# Swapping residues in an antibody Fv against a DUF3052 protein

The target was a DUF3052 domain-containing protein from Alphaproteobacteria.

Target sequence: MRTSSPAGYSGRPLVAKLGFKPGWSVRAINPPPHYADLMAEAVDIRFDPDARDADAAHLFLHGPEPLAEVAATEIAHLRPGGMLWLSWAKKSSPRHAGITEDLLRAEVLPLGWVDVKVCAVDADWSGLKFLRRRG

Starting Fv, numbered sequentially along each chain: VH: EVQLVESGGGLVQPGRSLRLSCAASGFTFTILRSNWVRQAPGKGLEWVSGISGTRGSTSYADSVQGRFTISRDNGKNSLYLQMNSLRAEDTALYFCAKLVAGPGGVSLNYVWGQGTMVTVSS VL: QSELTQPRSVSGSPGQSVTISCTGSSSNIGYGNLVHWYQQHPGKAPKLLISGASIRASGVPDRFSGSKSGNTASLTISGLQAEDEADYYCQSTDYSSSRSVFGTGTDVTVL

Predicted starting complex, target first:
């Protein structure tokens, strides 16, 4: 019987699906209360919302946020070559607040960043990975 | 080089209308937040209205809701404030202020214009 | 229409530190809201010092720092200099209404 999987369908740990690596600092912003459980397999990763020149930011959007502004603020905290993950509640979740993958693209692409990967974070949350457009 | 220049202020009687403009140079208008902020003589800063996002979501201070309309024209790099039913308490220096990002989004600043004076008096 | 609460004035001698508080509500500061700080010299337009509660704007000396805890954001000026004498304002956006608000303003005097 297949009763549950880790976050994501592939069976890989979520930290690996997000591409977070040992030695990194990651800004987890407004994460769900169980985020530490989702990251239980992280090895040598510092989750610090105050990190500067961070390797990654994982921003959870709960609905009312000014998307482009909060995304731009997190981008400003990243090292060159850092990555931005934006997470939102799926349509199937009772936490859904009208945020869609297309809205995230519309708000972030004008900042010079492009989406490169989508994944499930858990049963309620999806994630979309952005990288700075090579120019 | 990045500049904002407000225009359209002046002396008007209560109940009349004015349209303020804010022209940007040195950058292309983006979806990042643009605001009108006013400062009555000798007083602090008061946020008036803002517009942001791809859909141009607008918001207004309670004191101006229903009377003022913010708009933007990204093709002309311009921000506008239509002010109807003006009152004496609307007398202030009106600034536009625009959130801008540096190359690749790696830095943020708010660019402010010099302000345009609106005086509402009989 | 709400305002963020700041002390009316603070003062310090050259070389000292001062801290300006900016207190709001759970909806306009406490939810993780972005808080910005501005400096305004007489007759001038405001200038951004700190964005997002703690990020110094380009060209701002590192003696300016910001932090946020609960419903209060703070601006600290260490190593006060004469040119720091100005009015200081905080600003946040209430995410539920998308309305922005400024603080009441603080007059900083260098003794």
């Amino acid at each position: 019987m297949r009763t549950s999987s880790p976050a994501g369908y592939s069976g890989r740990p979520l930290v690996a699906k997000l591409g977070f690596k040992p030695g990194w600092s990651v800004r987890a912003i407004n994460p769900p209360p169980h985020y530490a459980d989702l990251m239980a397999e992280a090895v040598d990763i510092r989750f610090d919302p105050d990190a500067r020149d961070a390797d990654a930011a994982h921003l959870f959007l709960h609905g009312p946020e000014p998307l482009a502004e909060v995304a731009a603020t997190e981008i400003a905290h990243l090292r060159p070559g850092g990555m931005l993950w934006l997470s939102w509640a799926k349509k199937s979740s009772p936490r859904h607040a009208g945020i869609t993958e297309d809205l995230l693209r519309a708000e972030v692409l004008p900042l010079g960043w492009v989406d490169v990967k989508v994944c499930a974070v858990d049963a309620d949350w999806s994630g979309l990975k952005f990288l700075r457009r090579r120019g | 080089e990045v500049q904002l220049v407000e225009s359209g202020g002046g002396l008007v009687q209560p109940g009349r209308s004015l349209r303020l403009s804010c022209a940007a140079s040195g950058f292309t208008f983006t979806i990042l937040r643009s605001n009108w902020v006013r400062q009555a003589p000798g007083k602090g800063l008061e946020w008036v209205s803002g517009i942001s996002g791809t859909r141009g979501s607008t918001s207004y201070a309670d004191s101006v809701q229903g009377r003022f309309t913010i708009s933007r024209d990204n093709g002309k790099n311009s921000l506008y404030l239509q002010m109807n039913s003006l009152r004496a308490e609307d007398t202030a220096l009106y600034f536009c202020a625009k959130l801008v990002a540096g190359p690749g989004g790696v830095s943020l600043n708010y660019v402010w214009g010099q302000g345009t004076m609106v005086t509402v008096s009989s | 229409q709400s305002e963020l609460t700041q002390p009316r004035s603070v003062s310090g001698s050259p070389g000292q530190s001062v801290t300006i508080s900016c207190t709001g509500s759970s909806s306009n500061i406490g939810y993780g809201n972005l808080v910005h700080w501005y400096q305004q010299h007489p007759g001038k337009a405001p200038k951004l010092l700190i964005s997002g509660a703690s990020i110094r704007a380009s060209g701002v000396p590192d003696r300016f720092s910001g932090s946020k805890s609960g419903n209060t954001a703070s601006l600290t000026i260490s190593g006060l200099q004469a040119e720091d004498e100005a009015d200081y304002y905080c600003q946040s956006t209430d995410y539920s209404s998308s309305r922005s608000v400024f603080g009441t303003g603080t007059d900083v005097t260098v003794l």

All structures and changes in binding described here came from computation, not experiment.

## Round 1: heavy-chain V106A, light-chain Y31F

Heavy-chain V106A and light-chain Y31F left predicted binding about the same, and neither was kept. V106 had only grazed the target, and the smaller alanine made no lasting contact. F31 packed against target H62 and hydrogen-bonded to N30 through its backbone, interactions that need no tyrosine hydroxyl.

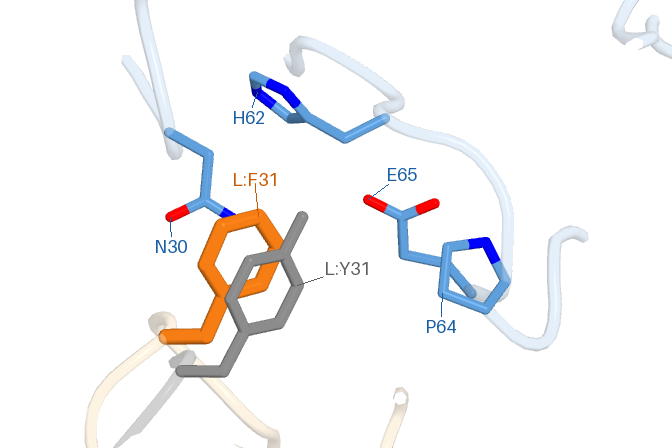
Light-chain Y31F, with the old side chain in gray, the new one in orange, and target N30, H62, P64 and E65 in blue. Each close-up shows one of several predicted models, with close polar atoms joined by dashes; a bond that most other predictions lack is treated as absent in the text.

## Round 2: heavy-chain L32V and L99T

With heavy-chain L32V and L99T, predicted binding was far weaker, and both were dropped. L32 had rested against target A68 and L111, and L99 against E69. Shorter, beta-branched side chains may have failed to reach these surfaces, but the variant could not be placed reliably on the target.

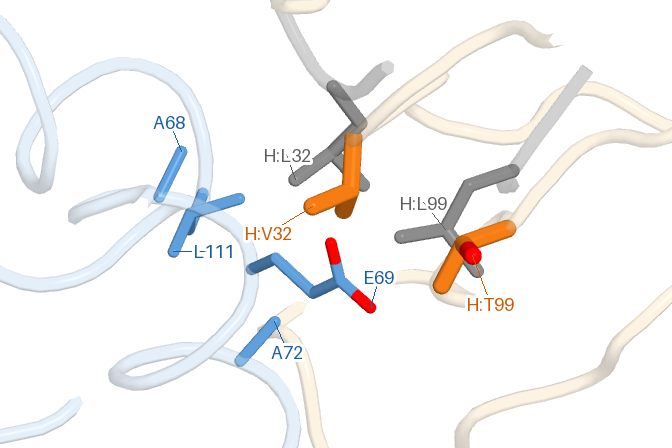
Heavy-chain L32V and L99T beside target A68, E69, A72 and L111.

## Round 3: light-chain G32Y

Light-chain G32Y was predicted to stabilize the complex greatly, giving the best design so far. Glycine had made no consistent contact. Tyrosine packed against target I29, V70, T73 and E74, and hydrogen-bonded to E74 and the V70 backbone. It probably filled unused space along the target helix, where a ring could bury nonpolar surface and a hydroxyl could find polar partners.

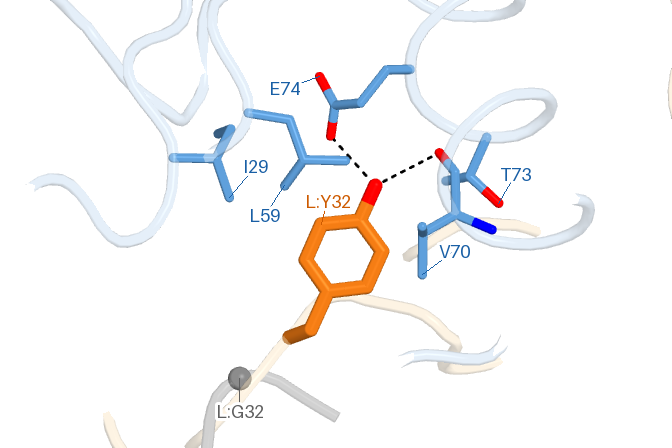
Light-chain G32Y among target I29, L59, V70, T73 and E74.

## Round 4: heavy-chain R33S, T54R and G104L, light-chain I55L

Combining heavy-chain R33S, T54R and G104L with light-chain I55L gave much lower predicted affinity, so the set was discarded. S33 offered target E69 a hydrogen bond in place of arginine's salt bridge. G104 had formed backbone hydrogen bonds with target L111 and W113, which leucine traded for packing on R132. Either loss could explain the drop. By contrast, R54 still bonded to target E107, and L55 still met A76 and H77.

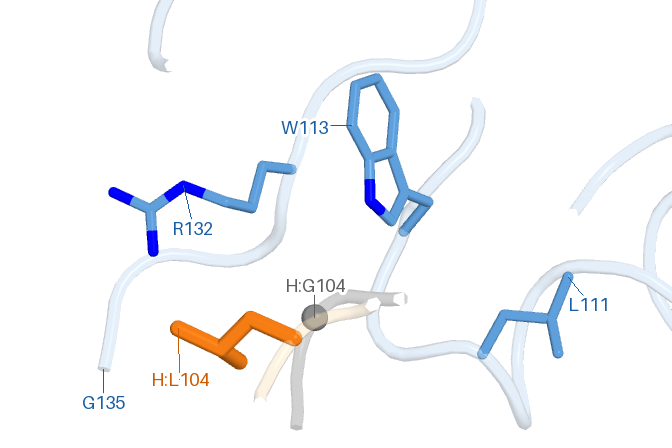
Heavy-chain G104L near target L111, W113 and R132.

## Round 5: light-chain I55G

The single swap light-chain I55G badly underperformed in silico, and isoleucine stayed. Its side chain had covered target A76 and H77, whereas glycine merely brushed H77. Lost packing at the end of this helix was the likely cause, perhaps compounded by a more flexible loop.

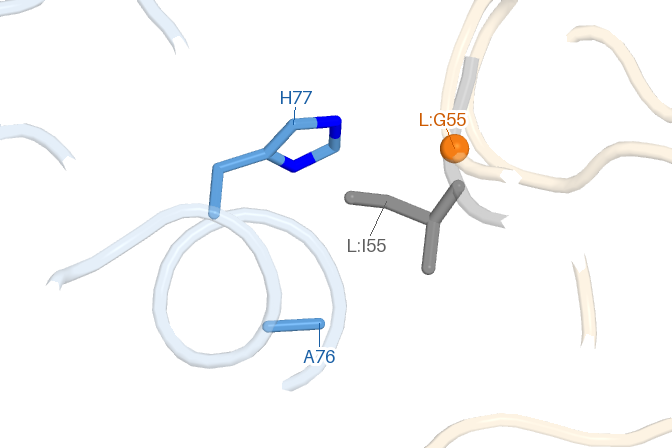
Light-chain I55G next to target A76 and H77.

## Round 6: heavy-chain L108H, light-chain Y32F, N33S and Y95R

Heavy-chain L108H with light-chain Y32F, N33S and Y95R was predicted to destabilize the complex severely, and none was retained. No trustworthy bound structure emerged, leaving only the old contacts as clues. Y32F removed a hydroxyl at the site bonding to target V70 and E74. L108H put a polar ring where leucine had met target A72 and A76, and Y95R removed a ring from target P64 and P66.

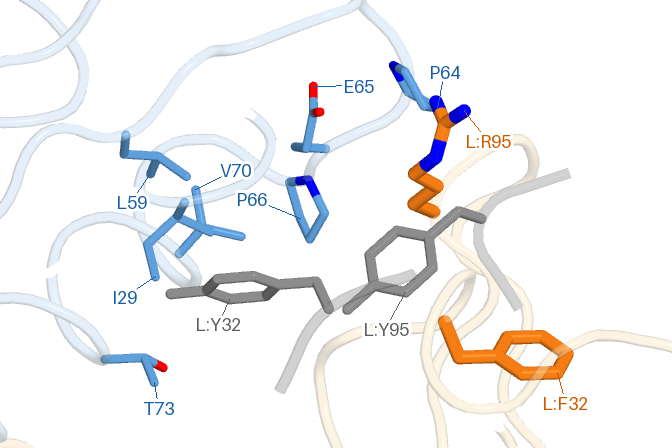
Light-chain Y32F and Y95R overlaid on the earlier design's pose, with target I29, P64, P66, V70 and T73.

## Round 7: heavy-chain T54N, light-chain Y31F

Pairing heavy-chain T54N with light-chain Y31F made predicted binding stronger, and this became the best design so far. N54 hydrogen-bonded to target E107, as threonine had. F31 kept its contacts with target N30, P64 and E65, apart from a hydrogen bond to E65. These contacts did not explain the gain, and neither swap was tested alone.

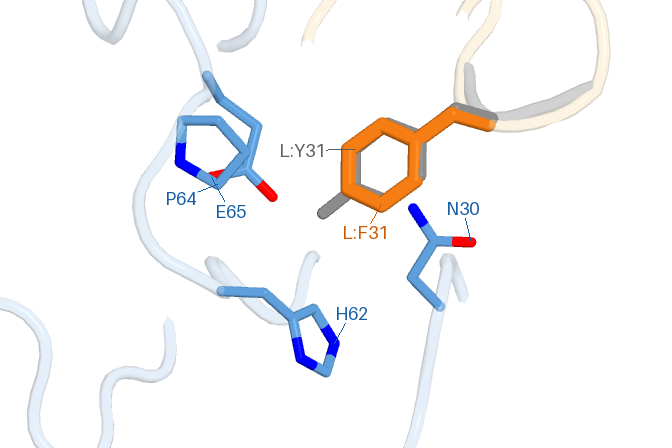
Light-chain Y31F alongside target N30, H62, P64 and E65.

## Round 8: heavy-chain L32M and G105L, light-chain F31L and G52Q

After heavy-chain L32M and G105L plus light-chain F31L and G52Q, predicted affinity was far lower, and the swaps were abandoned. L105 packed on target I75 and L111 but lost glycine's backbone bond to L111. Neighboring G104 lost its bonds to target L111 and W113, while gaining one to R132. L31 also let go of target P64 and E65. New packing, including Q52 against target T73 and H77, apparently could not compensate.

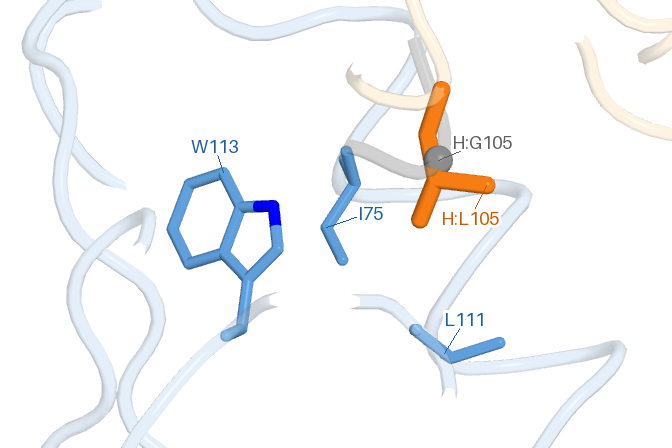
Heavy-chain G105L beside target I75, L111 and W113.

## Round 9: heavy-chain T30I, R33K and L99Y, light-chain A53V

The variant with heavy-chain T30I, R33K and L99Y and light-chain A53V outperformed in silico, taking over as the best design so far. I30 stayed against target L111 but gave up a hydrogen bond to P110. K33 preserved the salt bridge to target E69, Y99 added a hydrogen bond to T73, and V53 made no regular contact. Elsewhere, heavy-chain S57 and G104 gained bonds to target E65 and R132, respectively. The benefit could not be assigned to any one swap.

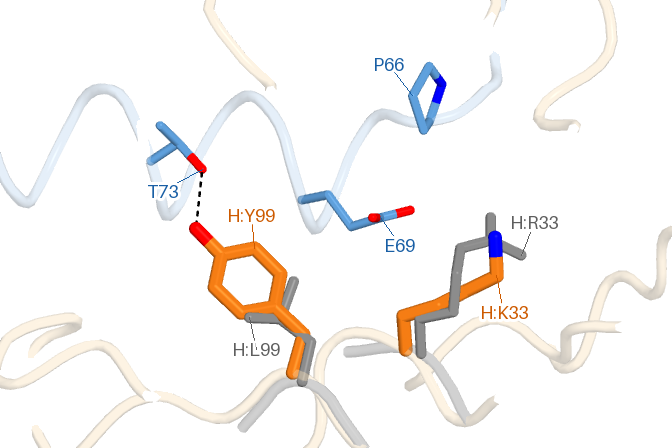
Heavy-chain R33K and L99Y with target P66, E69 and T73.

## Round 10: light-chain Y95K

Light-chain Y95K made little difference to predicted affinity and was not adopted. Tyrosine had leaned on target H62, while lysine only skimmed E65 and P66. The ring's contact therefore seemed to contribute little in this design.

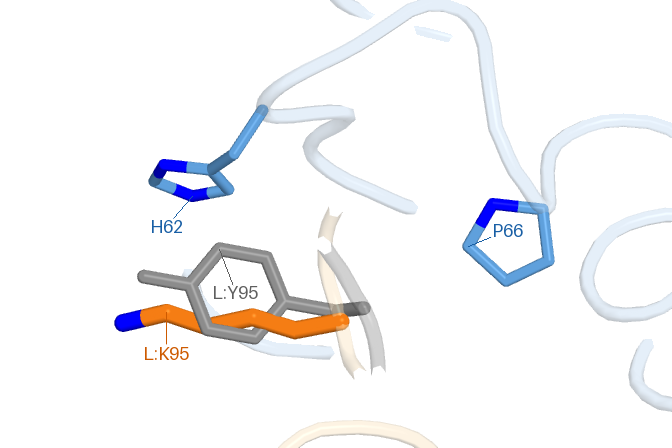
Light-chain Y95K near target H62 and P66.

## Round 11: heavy-chain S57N, light-chain G52N

Heavy-chain S57N and light-chain G52N led to much weaker predicted binding, and both were set aside. N57 kept serine's contacts with target E65. N52 engaged target T73 but lost glycine's backbone bond to H77, and heavy-chain Y99 lost its bond to T73. Together with round 8, this suggested little room for a side chain at light-chain 52, although neither round isolated that position.

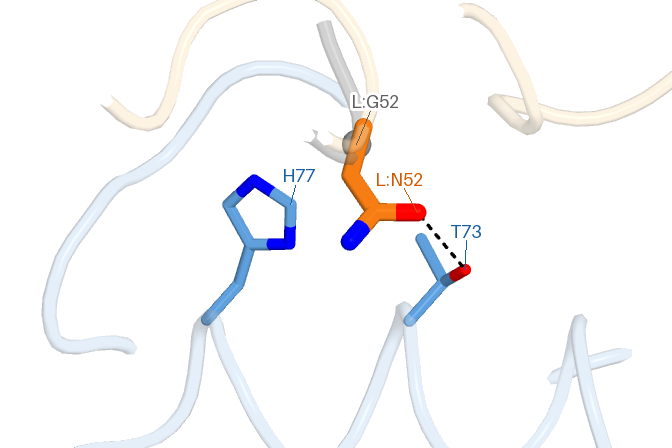
Light-chain G52N next to target T73 and H77.

## Round 12: heavy-chain Y99F

With heavy-chain Y99F, predicted binding was essentially unchanged, so tyrosine remained. Phenylalanine still lay against target E69 but could not hydrogen-bond to T73. That bond appeared dispensable, making it an unlikely explanation for either round 9 or round 11.

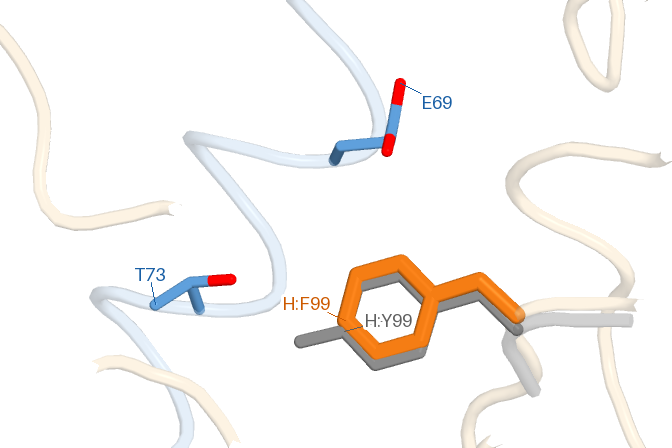
Heavy-chain Y99F beside target E69 and T73.

## Round 13: heavy-chain N54D, light-chain Y32P

Together, heavy-chain N54D and light-chain Y32P were predicted to destabilize the complex sharply, and neither was kept. By now Y32 had shifted to sit against target L59, P66 and V70, bonding to the H62 backbone. Proline left just a faint contact with target N30. D54 made a backbone bond to target E107 but brought like charges together, and heavy-chain K33 lost its salt bridge. Given round 3, removing the tyrosine probably contributed.

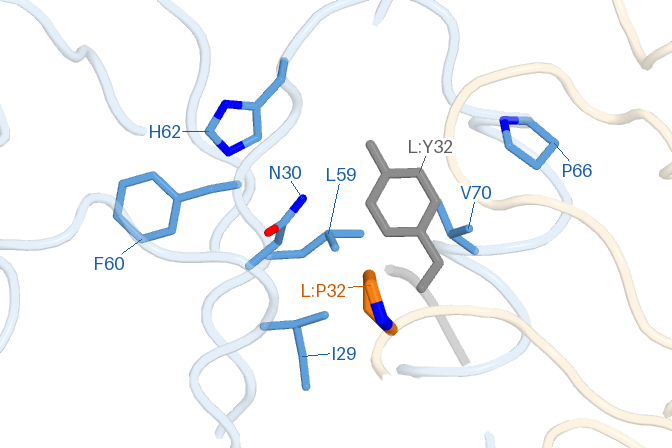
Light-chain Y32P among target N30, L59, H62, P66 and V70.

## Round 14: heavy-chain I30F

Heavy-chain I30F performed about as well in silico as the best design so far, which stayed in place. The ring reached target P110 as well as L111, suggesting that extra nonpolar bulk was tolerated here without being useful.

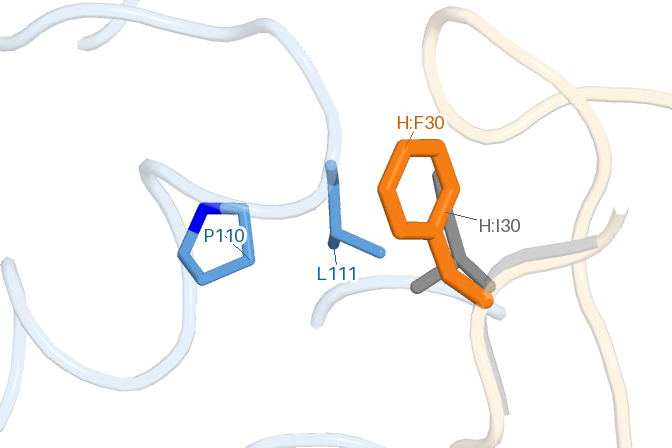
Heavy-chain I30F with target P110 and L111.

## Round 15: light-chain N33Y

Light-chain N33Y left predicted affinity roughly level and was not carried forward. Asparagine had hydrogen-bonded to target E74. Tyrosine instead packed against target I29, P49 and D50, bonding to D50 and the P49 backbone. These contacts may simply have offset the lost bond and the cost of stripping water from polar groups.

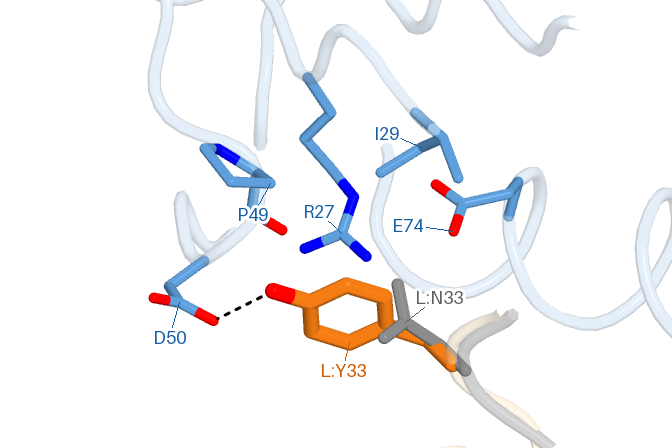
Light-chain N33Y near target R27, I29, P49, D50 and E74.

## The final design

The best design overall came from round 9, with far stronger predicted binding than the start and a confidently modeled interface. It carried heavy-chain T30I, R33K, T54N and L99Y, and light-chain Y31F, G32Y and A53V.

Final sequence: VH: EVQLVESGGGLVQPGRSLRLSCAASGFTFIILKSNWVRQAPGKGLEWVSGISGNRGSTSYADSVQGRFTISRDNGKNSLYLQMNSLRAEDTALYFCAKYVAGPGGVSLNYVWGQGTMVTVSS VL: QSELTQPRSVSGSPGQSVTISCTGSSSNIGFYNLVHWYQQHPGKAPKLLISGVSIRASGVPDRFSGSKSGNTASLTISGLQAEDEADYYCQSTDYSSSRSVFGTGTDVTVL

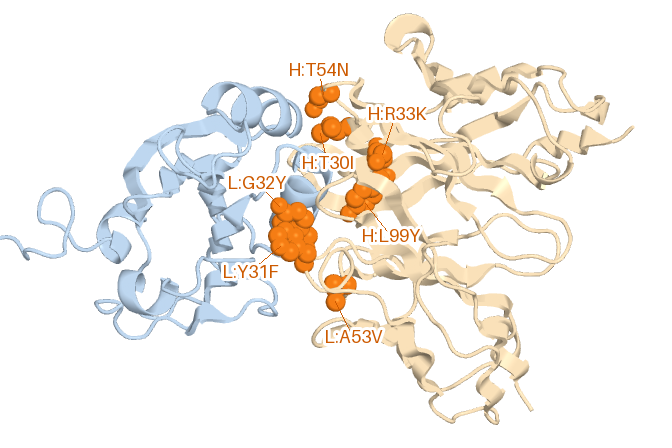
The whole final complex, with the target in pale blue, the binder in pale orange, and side chains that differ from the start as orange spheres.

## What this target wants from a binder

The predictions favored close packing on and around the target helix spanning A68 to H77. The clearest evidence, from single swaps, supported a tyrosine at light-chain 32 against target V70 and a substantial nonpolar side chain at light-chain 55 against target A76 and H77.

Combined swaps pointed more tentatively to a positive charge at heavy-chain 33 facing target E69, leucine at heavy-chain 32 by target A68, and a neutral polar residue at heavy-chain 54 near target E107. At heavy-chain 99, tyrosine and phenylalanine served similarly against target E69. Heavy-chain 30 and light-chain 33 and 95 each tolerated a single swap without predicted gain.

The predictions argued against stripping away the main packing side chains or placing an acid near target E107. They also favored keeping glycine at heavy-chain 104 and 105, by target L111, and at light-chain 52, by target H77. Every variant that enlarged one of these glycines, always alongside other swaps, gained packing but lost a backbone hydrogen bond there and had much weaker predicted binding.